# Nanobody mutations against the flagellar protein FlbD

Target, flagellar protein FlbD from Bacilli: MIHLTRMNGISFHLNAIMIEVIEATPDTVITLVSGRKYIVREHADEVIDQITRYYRSIGLVGNIASQVGGGHLE

Starting nanobody binder, numbered sequentially: QVQLQESGGGLVQAGGSLRLSCAASGTTYYIYDMGWYRQAPGKERELVASISSGGSTEYADSVKGRFTISRDNAKNTVYLQMNSLKPEDTAVYYCAVYVDLDPSGGGEERYWGQGTQVTVSS

Predicted complex (target, then binder):
């Protein structure tokens, strides 16, 4: 889960795996694979960083790097 | 479909005032935030002011003390009072509304107005 903030300041958690597209127009618009959208205060770079950290924490990103020794990380 | 009707733009001399308005219609969705953006030629669209349904406001630093945002929730209308206008305020001004599409589980949308030209001459 990643942590995001609506334009009115109310925070929520989102399943990062459900995200299809992230756009800055100029607000950050997140489109889910379901077609649902969320509009958030976080800059697109911060959202991408949260997604990347989440994927690394669950082991999804290591295959891209090929040099990552995934078996010894804690 | 949400329809946005903007009005109040035009040509004004520096130091003058304009009042923009934007009425949202065609939806029963909850409009949780409304605002004004502007885009000058060759620049990115930027936030000018926003107001939540609870009345919380936000302003760009460049307009604080000169511009005032307000809304009429009964009419789904947002207003921007623009005082002490400067040539650098010249831009197309866009109304934005943010709606909840599904009260039970999330999903949101943002709608833009057509834009209204504001031109401030020296």
């Amino acid at each position: 889960m990643i942590h995001l903030t609506r334009m009115n300041g109310i925070s929520f958690h989102l399943n990062a795996i459900m995200i299809e597209v992230i756009e800055a127009t100029p607000d950050t618009v997140i489109t889910l694979v379901s077609g649902r959208k969320y509009i958030v205060r976080e800059h697109a770079d911060e959202v991408i960083d949260q997604i990347t950290r989440y994927y690394r924490s669950i082991g999804l990103v290591g295959n891209i790097a090929s040099q990552v020794g995934g078996g010894h990380l804690e | 479909q949400v329809q946005l009707q903007e009005s109040g733009g035009g040509l004004v001399q520096a130091g003058g005032s304009l009042r923009l308005s934007c009425a949202a219609s065609g939806t029963t969705y909850y409009i949780y935030d409304m605002g004004w953006y502007r885009q000058a030629p060759g620049k990115e669209r930027e936030l000018v002011a926003s107001i939540s349904s609870g009345g919380s406001t936000e302003y760009a630093d460049s307009v604080k003390g000169r511009f005032t945002i307000s809304r009429d929730n009964a009419k789904n209308t947002v207003y921007l009072q623009m005082n002490s206008l400067k040539p650098e305020d010249t831009a197309v001004y866009y109304c934005a509304v943010y709606v909840d599409l599904d009260p039970s589980g999330g999903g949101e949308e943002r709608y833009w107005g057509q834009g209204t030209q504001v031109t401030v001459s020296s």

All structures and binding effects described here were computed, and none is an experimental observation.

## Alanine in place of Gly105, threonine in place of Arg110

This CDR3 pair gave a predicted loss. Gly105 had made a backbone hydrogen bond to target Arg36, while Arg110 had packed against and hydrogen-bonded to target Thr25 and formed a salt bridge with target Asp27. Short, uncharged threonine cannot supply that bridge, but the mutant had no reliable pose to test this explanation.

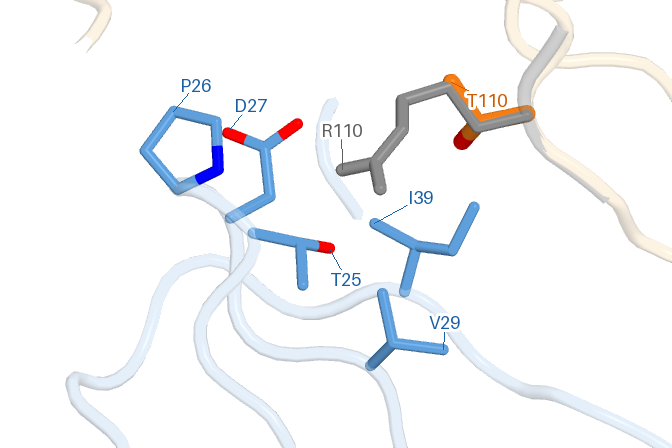
Threonine in place of Arg110, overlaid on the earlier pose near target Thr25 and Asp27, with the old side chain gray, the new one orange and target residues blue. Each close-up shows one of several predicted models, with close polar atoms joined by dashes; the text counts only contacts that most of the models share.

## Asparagine in place of Gly107

This CDR3 mutation left the prediction essentially unchanged and was not kept. Glycine had only grazed target Arg36 and Lys37, so it had little contact to lose. The placement of the asparagine was uncertain.

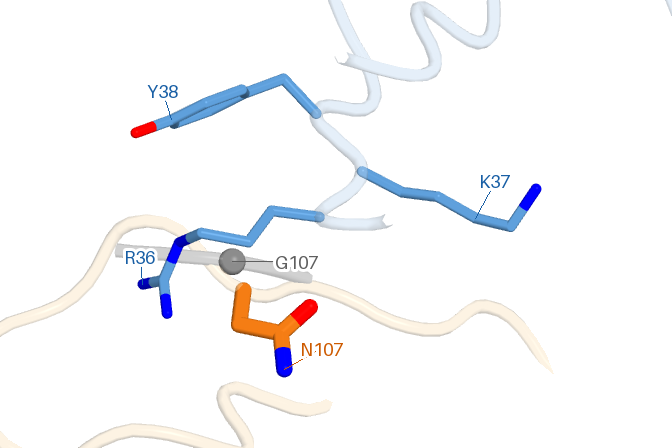
Asparagine in place of Gly107, beside target Arg36, Lys37 and Tyr38.

## Tyrosine in place of Glu109

With tyrosine at this CDR3 position, the predicted effect was negative. Glu109 had formed a salt bridge with target Lys37. Losing the charge or adding a bulky ring could have been responsible, though no dependable pose emerged.

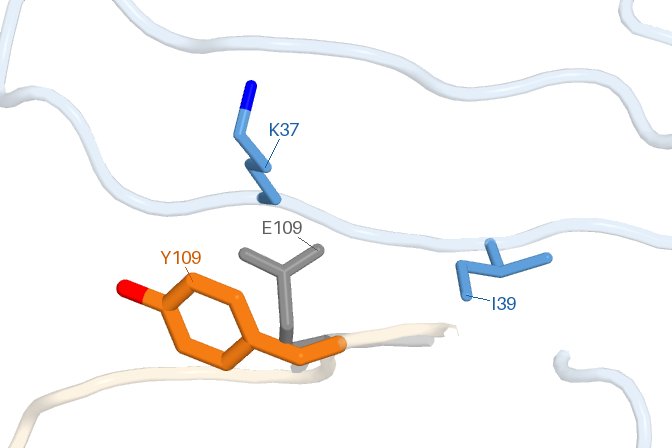
Tyrosine in place of Glu109, near target Lys37 and Ile39.

## Phenylalanine in place of Tyr98

Phenylalanine here in CDR3 brought a large predicted gain, and the mutant became the best design so far. Tyrosine had packed against target Met7, Asp27 and Ile39 and hydrogen-bonded to Asp27. Phenylalanine kept only the Met7 and Ile39 packing.

Those hydrophobic neighbors probably suited a ring without a hydroxyl, since burying a polar group can cost more than its hydrogen bond repays. Target Asp27 also had other partners in binder Tyr37 and Arg110.

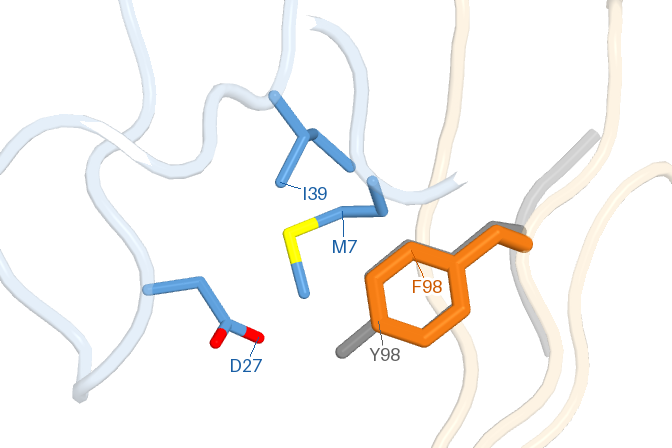
Phenylalanine in place of Tyr98, among target Met7, Asp27 and Ile39.

## Methionine in place of Gly105, valine in place of Glu108

The mutant came out far behind in the prediction, with no trustworthy pose. Gly105 had just brushed target Tyr38. Glu108, also in CDR3, had formed a salt bridge with target Arg6, packed against target Tyr38 and hydrogen-bonded to the backbone of target Lys37 and Ile39. Valine has no polar side chain to offer that strand, and methionine may have restricted a loop that glycine left flexible.

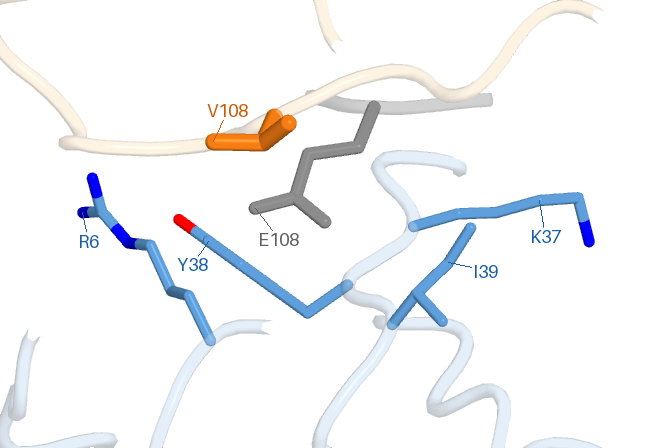
Valine in place of Glu108, near target Arg6, Lys37, Tyr38 and Ile39.

## Glutamate in place of Asp33, serine in place of Asp100

A large predicted loss followed these mutations. Asp33 in CDR1 had rested against target Met7, and Asp100 in CDR3 had formed a salt bridge with target Arg6. Serine removed the charge needed for that bridge, while the longer glutamate may have crowded Met7. The pose was too uncertain to confirm either explanation.

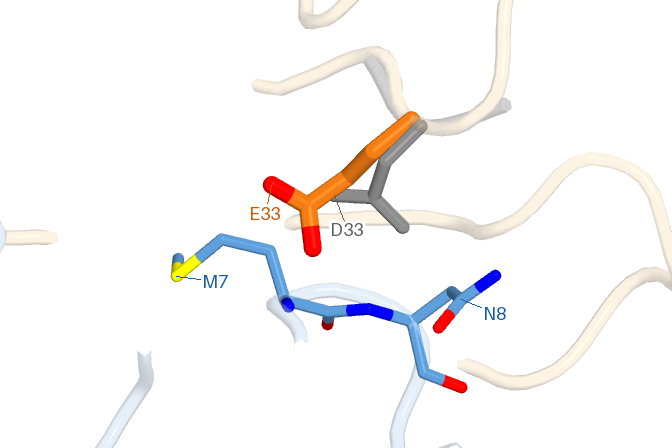
Glutamate in place of Asp33, overlaid on the earlier pose near target Met7 and Asn8.

## Aspartate in place of Ser53, glutamine in place of Glu108

Together these produced a predicted gain, and both were carried into the best design so far. In CDR2, Ser53 had made no consistent target contact, and aspartate only skimmed target Asn8. Gln108 gave up the salt bridge with target Arg6 but kept the packing against target Tyr38 and the hydrogen bonds to the backbone of target Lys37 and Ile39.

The grip on the strand therefore seemed to matter more than the charge. The contacts did not explain the gain itself, and neither mutation was tested alone.

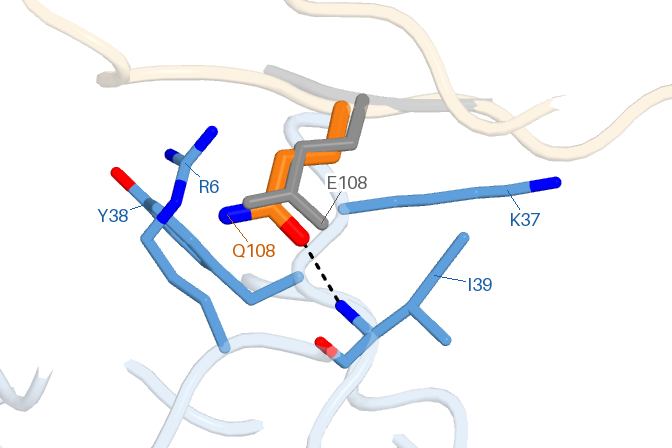
Glutamine in place of Glu108, beside target Arg6, Lys37, Tyr38 and Ile39.

## Leucine in place of Gly105, arginine in place of Gln108

The predicted effect of this pair was strongly negative, and the binder could not be placed reliably. Gly105 had lightly touched target Arg6 and Tyr38, while Gln108 had held the target strand from Lys37 to Ile39. Arginine may have been repelled by target Arg6 and Lys37, and leucine may have fitted the loop poorly.

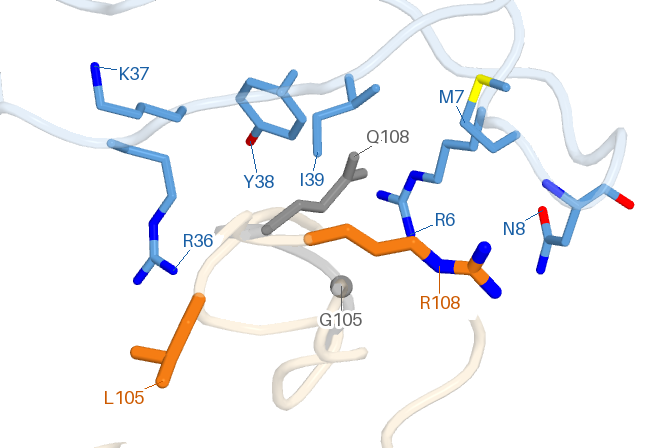
Arginine in place of Gln108 and leucine in place of Gly105, near target Arg6 and the stretch from Arg36 to Ile39.

## Tyrosine in place of Gly106, lysine in place of Arg110

These CDR3 mutations gave a large predicted loss. Gly106 had made only glancing contact with target Arg36 and Tyr38, whereas tyrosine packed against both and made a backbone hydrogen bond to Arg36. Lysine retained the hydrogen bonds to target Thr25 and the salt bridge with target Asp27, but lost the packing against Thr25.

Arginine's broad, flat end group may have fitted better, or tyrosine may have strained the loop. Either way, added contacts did not guarantee a better prediction.

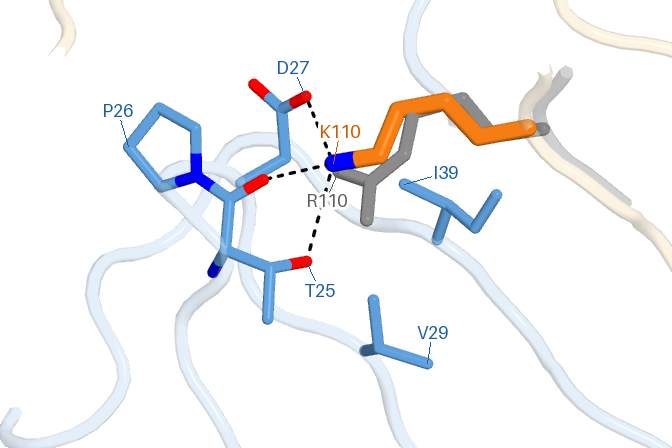
Lysine in place of Arg110, near target Thr25, Pro26 and Asp27.

## Glycine in place of Asp33, proline in place of Phe98

This combination finished far behind in the prediction and yielded no credible pose. Binder Asp33 and Phe98 had both packed against target Met7, and Phe98 against target Ile39 as well. The mutations probably uncovered this hydrophobic patch, and proline may also have distorted the base of CDR3.

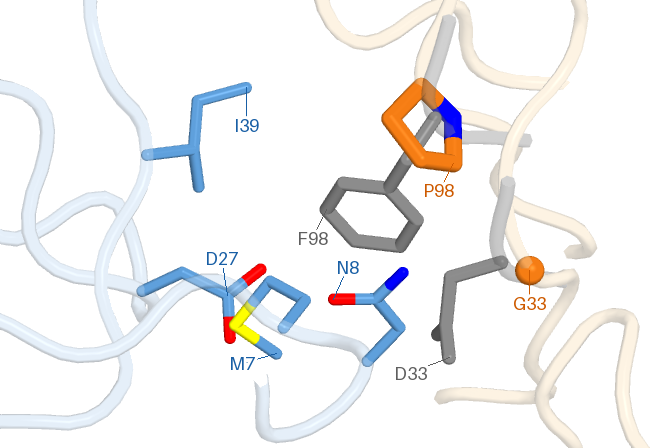
Proline in place of Phe98 and glycine in place of Asp33, overlaid on the earlier pose near target Met7, Asn8, Asp27 and Ile39.

## Alanine in place of Tyr32, lysine in place of Arg110

The result was a large predicted loss, with the binding pose unresolved. Tyr32 in CDR1 had packed against target Arg6 and Asn8, a surface that alanine is probably too small to cover. Arg110 had engaged target Thr25 and Asp27. Lysine had now appeared in two losing mutants, though never by itself.

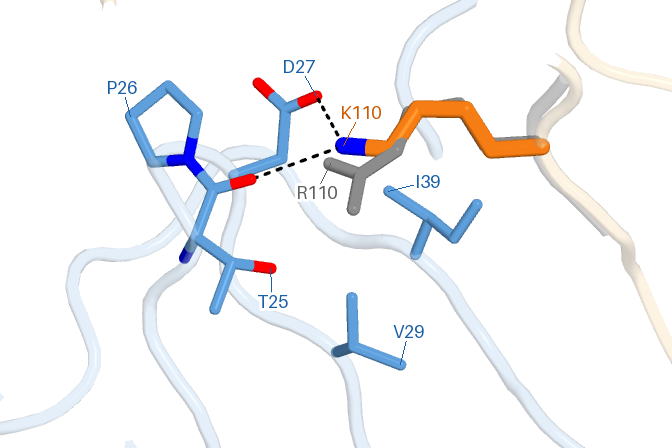
Lysine in place of Arg110, with target Thr25, Asp27 and their neighbors.

## Proline in place of Ser52, alanine in place of Glu109

Here the predicted effect was strongly negative. Ser52 in CDR2 had lain against target Asn8, and Glu109 had paired with target Lys37. Proline may have bent CDR2, and alanine cannot form a salt bridge. Without a settled pose, neither could be singled out.

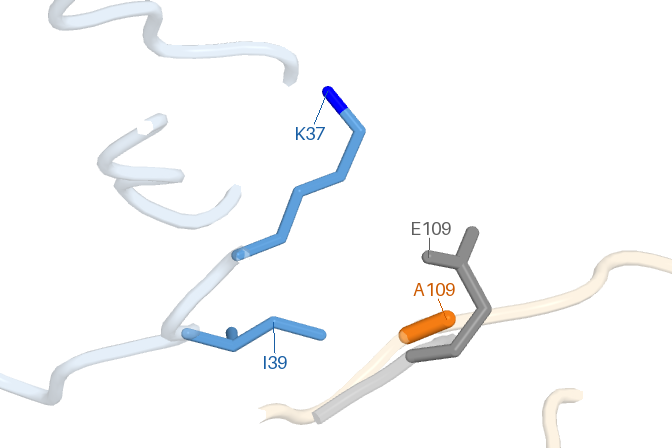
Alanine in place of Glu109, near target Lys37 and Ile39.

## Alanine in place of Asp33, asparagine in place of Gly107

The mutant came out ahead in the prediction and took over as the best design so far. Alanine kept aspartate's packing against target Met7 and added target Asn8. Where glycine had grazed the target strand, Asn107 packed against target Arg36 and hydrogen-bonded to the backbone of target Lys37. Binder Asp102 also gained a salt bridge with target Arg36, and binder Gln108 gained packing against target Ile39.

A methyl group plausibly suited Met7 better than a charge did. Asparagine alone had made no difference on the starting design, but the background had since changed, so the credit could not be divided.

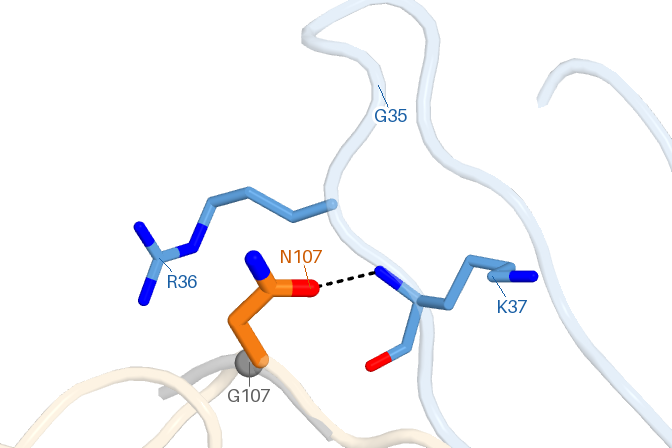
Asparagine in place of Gly107, beside target Gly35, Arg36 and Lys37.

## Isoleucine in place of Ser52, tyrosine in place of Arg110

A large predicted loss came with this pair, for which no reliable pose was found. Ser52 had packed against target Asn8, where branched isoleucine may have been too bulky. Tyrosine could not reproduce the salt bridge between binder Arg110 and target Asp27, and may also have disturbed the hydrogen bonds to target Thr25.

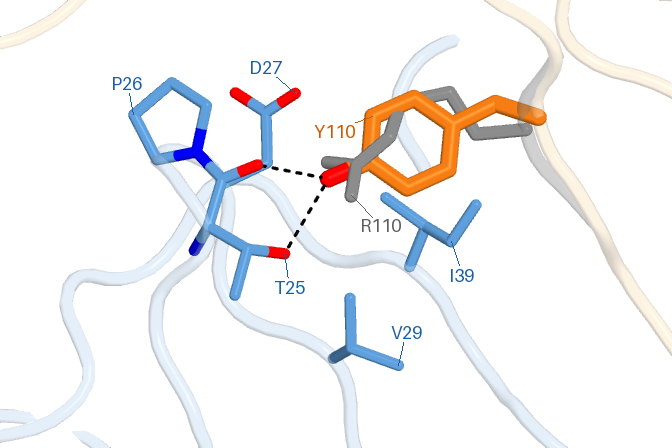
Tyrosine in place of Arg110, near target Thr25, Pro26 and Asp27.

## Aspartate in place of Phe98, leucine in place of Gly106

These mutations put the design far behind in the prediction. Phe98 had packed against target Met7, Asp27 and Ile39, but aspartate reached only Ile39. Leucine added packing against target Tyr38 and kept glycine's backbone hydrogen bond to it, while losing the one to target Arg36.

Elsewhere, binder Glu58 lost its packing against target Arg41, and binder Asn107 its hydrogen bond to target Lys37. Binder Arg110 gained packing against target Ile39 as binder Gln108 lost it. An acid on a hydrophobic patch near target Asp27 was a likely burden, although leucine may have contributed.

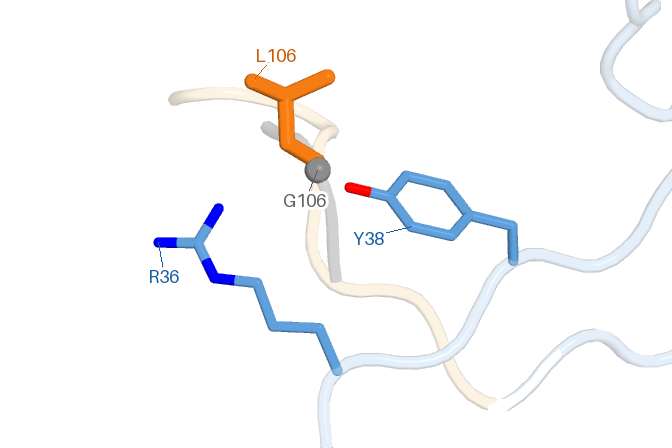
Leucine in place of Gly106, beside target Arg36 and Tyr38.

## Alanine in place of Ser50, asparagine in place of Asp100

The predicted effect was negative. Ser50 in CDR2 had made faint contact with target Arg41, and alanine made no lasting contact. Asparagine reduced the salt bridge between binder Asp100 and target Arg6 to a hydrogen bond. Together with the earlier serine mutant, this suggested that the charge mattered, though both mutants carried a second mutation.

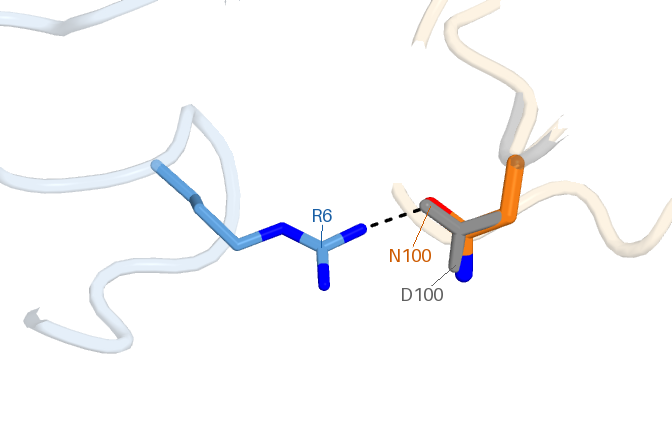
Asparagine in place of Asp100, beside target Arg6.

## Tyrosine in place of Ser104, glutamate in place of Gln108

This CDR3 pair came out about level in the prediction and was not adopted. Neither residue at position 104 contacted the target consistently. Glu108 kept glutamine's strand contacts and restored the salt bridge with target Arg6. However, binder Gly106 lost its backbone hydrogen bond to target Tyr38, and binder Glu109 its salt bridge with target Lys37, so the changes may have cancelled out.

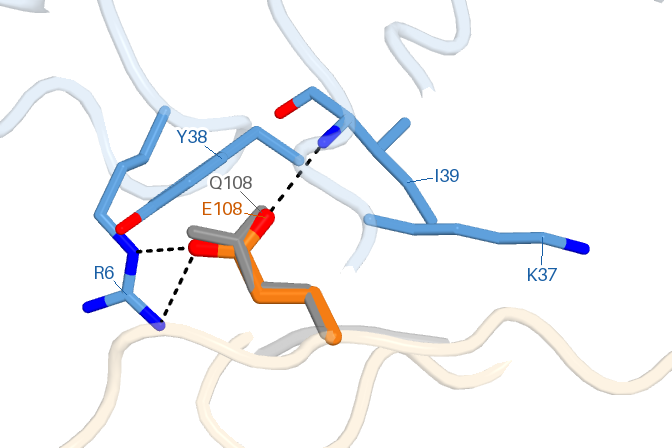
Glutamate in place of Gln108, beside target Arg6, Lys37, Tyr38 and Ile39.

## The final design

Best design overall: QVQLQESGGGLVQAGGSLRLSCAASGTTYYIYAMGWYRQAPGKERELVASISDGGSTEYADSVKGRFTISRDNAKNTVYLQMNSLKPEDTAVYYCAVFVDLDPSGGNQERYWGQGTQVTVSS

It carried alanine in place of Asp33, aspartate in place of Ser53, phenylalanine in place of Tyr98, asparagine in place of Gly107 and glutamine in place of Glu108. It came out far ahead of the starting design in the prediction, with moderate confidence in the modelled interface.

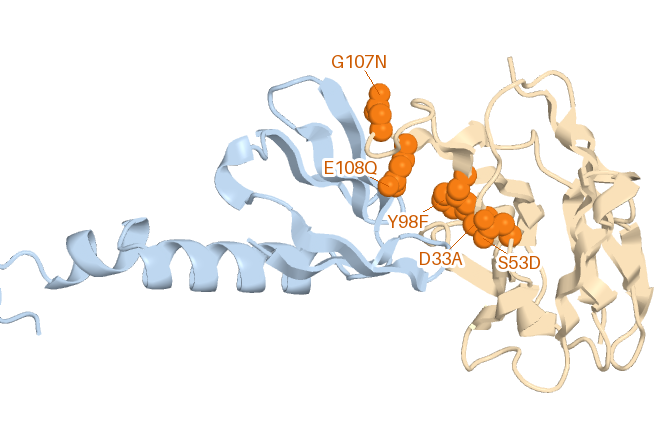
The final complex, with the target pale blue, the binder pale orange and the side chains that differ from the start as orange spheres.

## What FlbD wants from a binder

The predictions favored nonpolar side chains at target Met7 and Ile39. Phenylalanine at binder position 98 was the only mutation to give a predicted gain alone, and Ala33 joined it against Met7. Binder Tyr32 and Ser52 covered target Asn8, while framework Tyr37, Arg45 and Trp112 packed against target Pro26.

Along the target strand from Arg36 to Ile39, the predictions favored hydrogen bonding from binder Gly106, Asn107 and either glutamine or glutamate at 108. Complementary charges surrounded these contacts: binder Asp100, Asp102, Glu109 and Glu58 met target Arg6, Arg36, Lys37 and Arg41, respectively, and binder Arg110 engaged target Thr25 and Asp27.

The predictions argued against replacing binder Arg110, Asp100 or Glu109, enlarging Gly105 or Gly106, shrinking Tyr32, putting proline or isoleucine at 52, and putting proline or aspartate at 98. Most of these cautions came from paired mutations, so they remained tentative for any single position.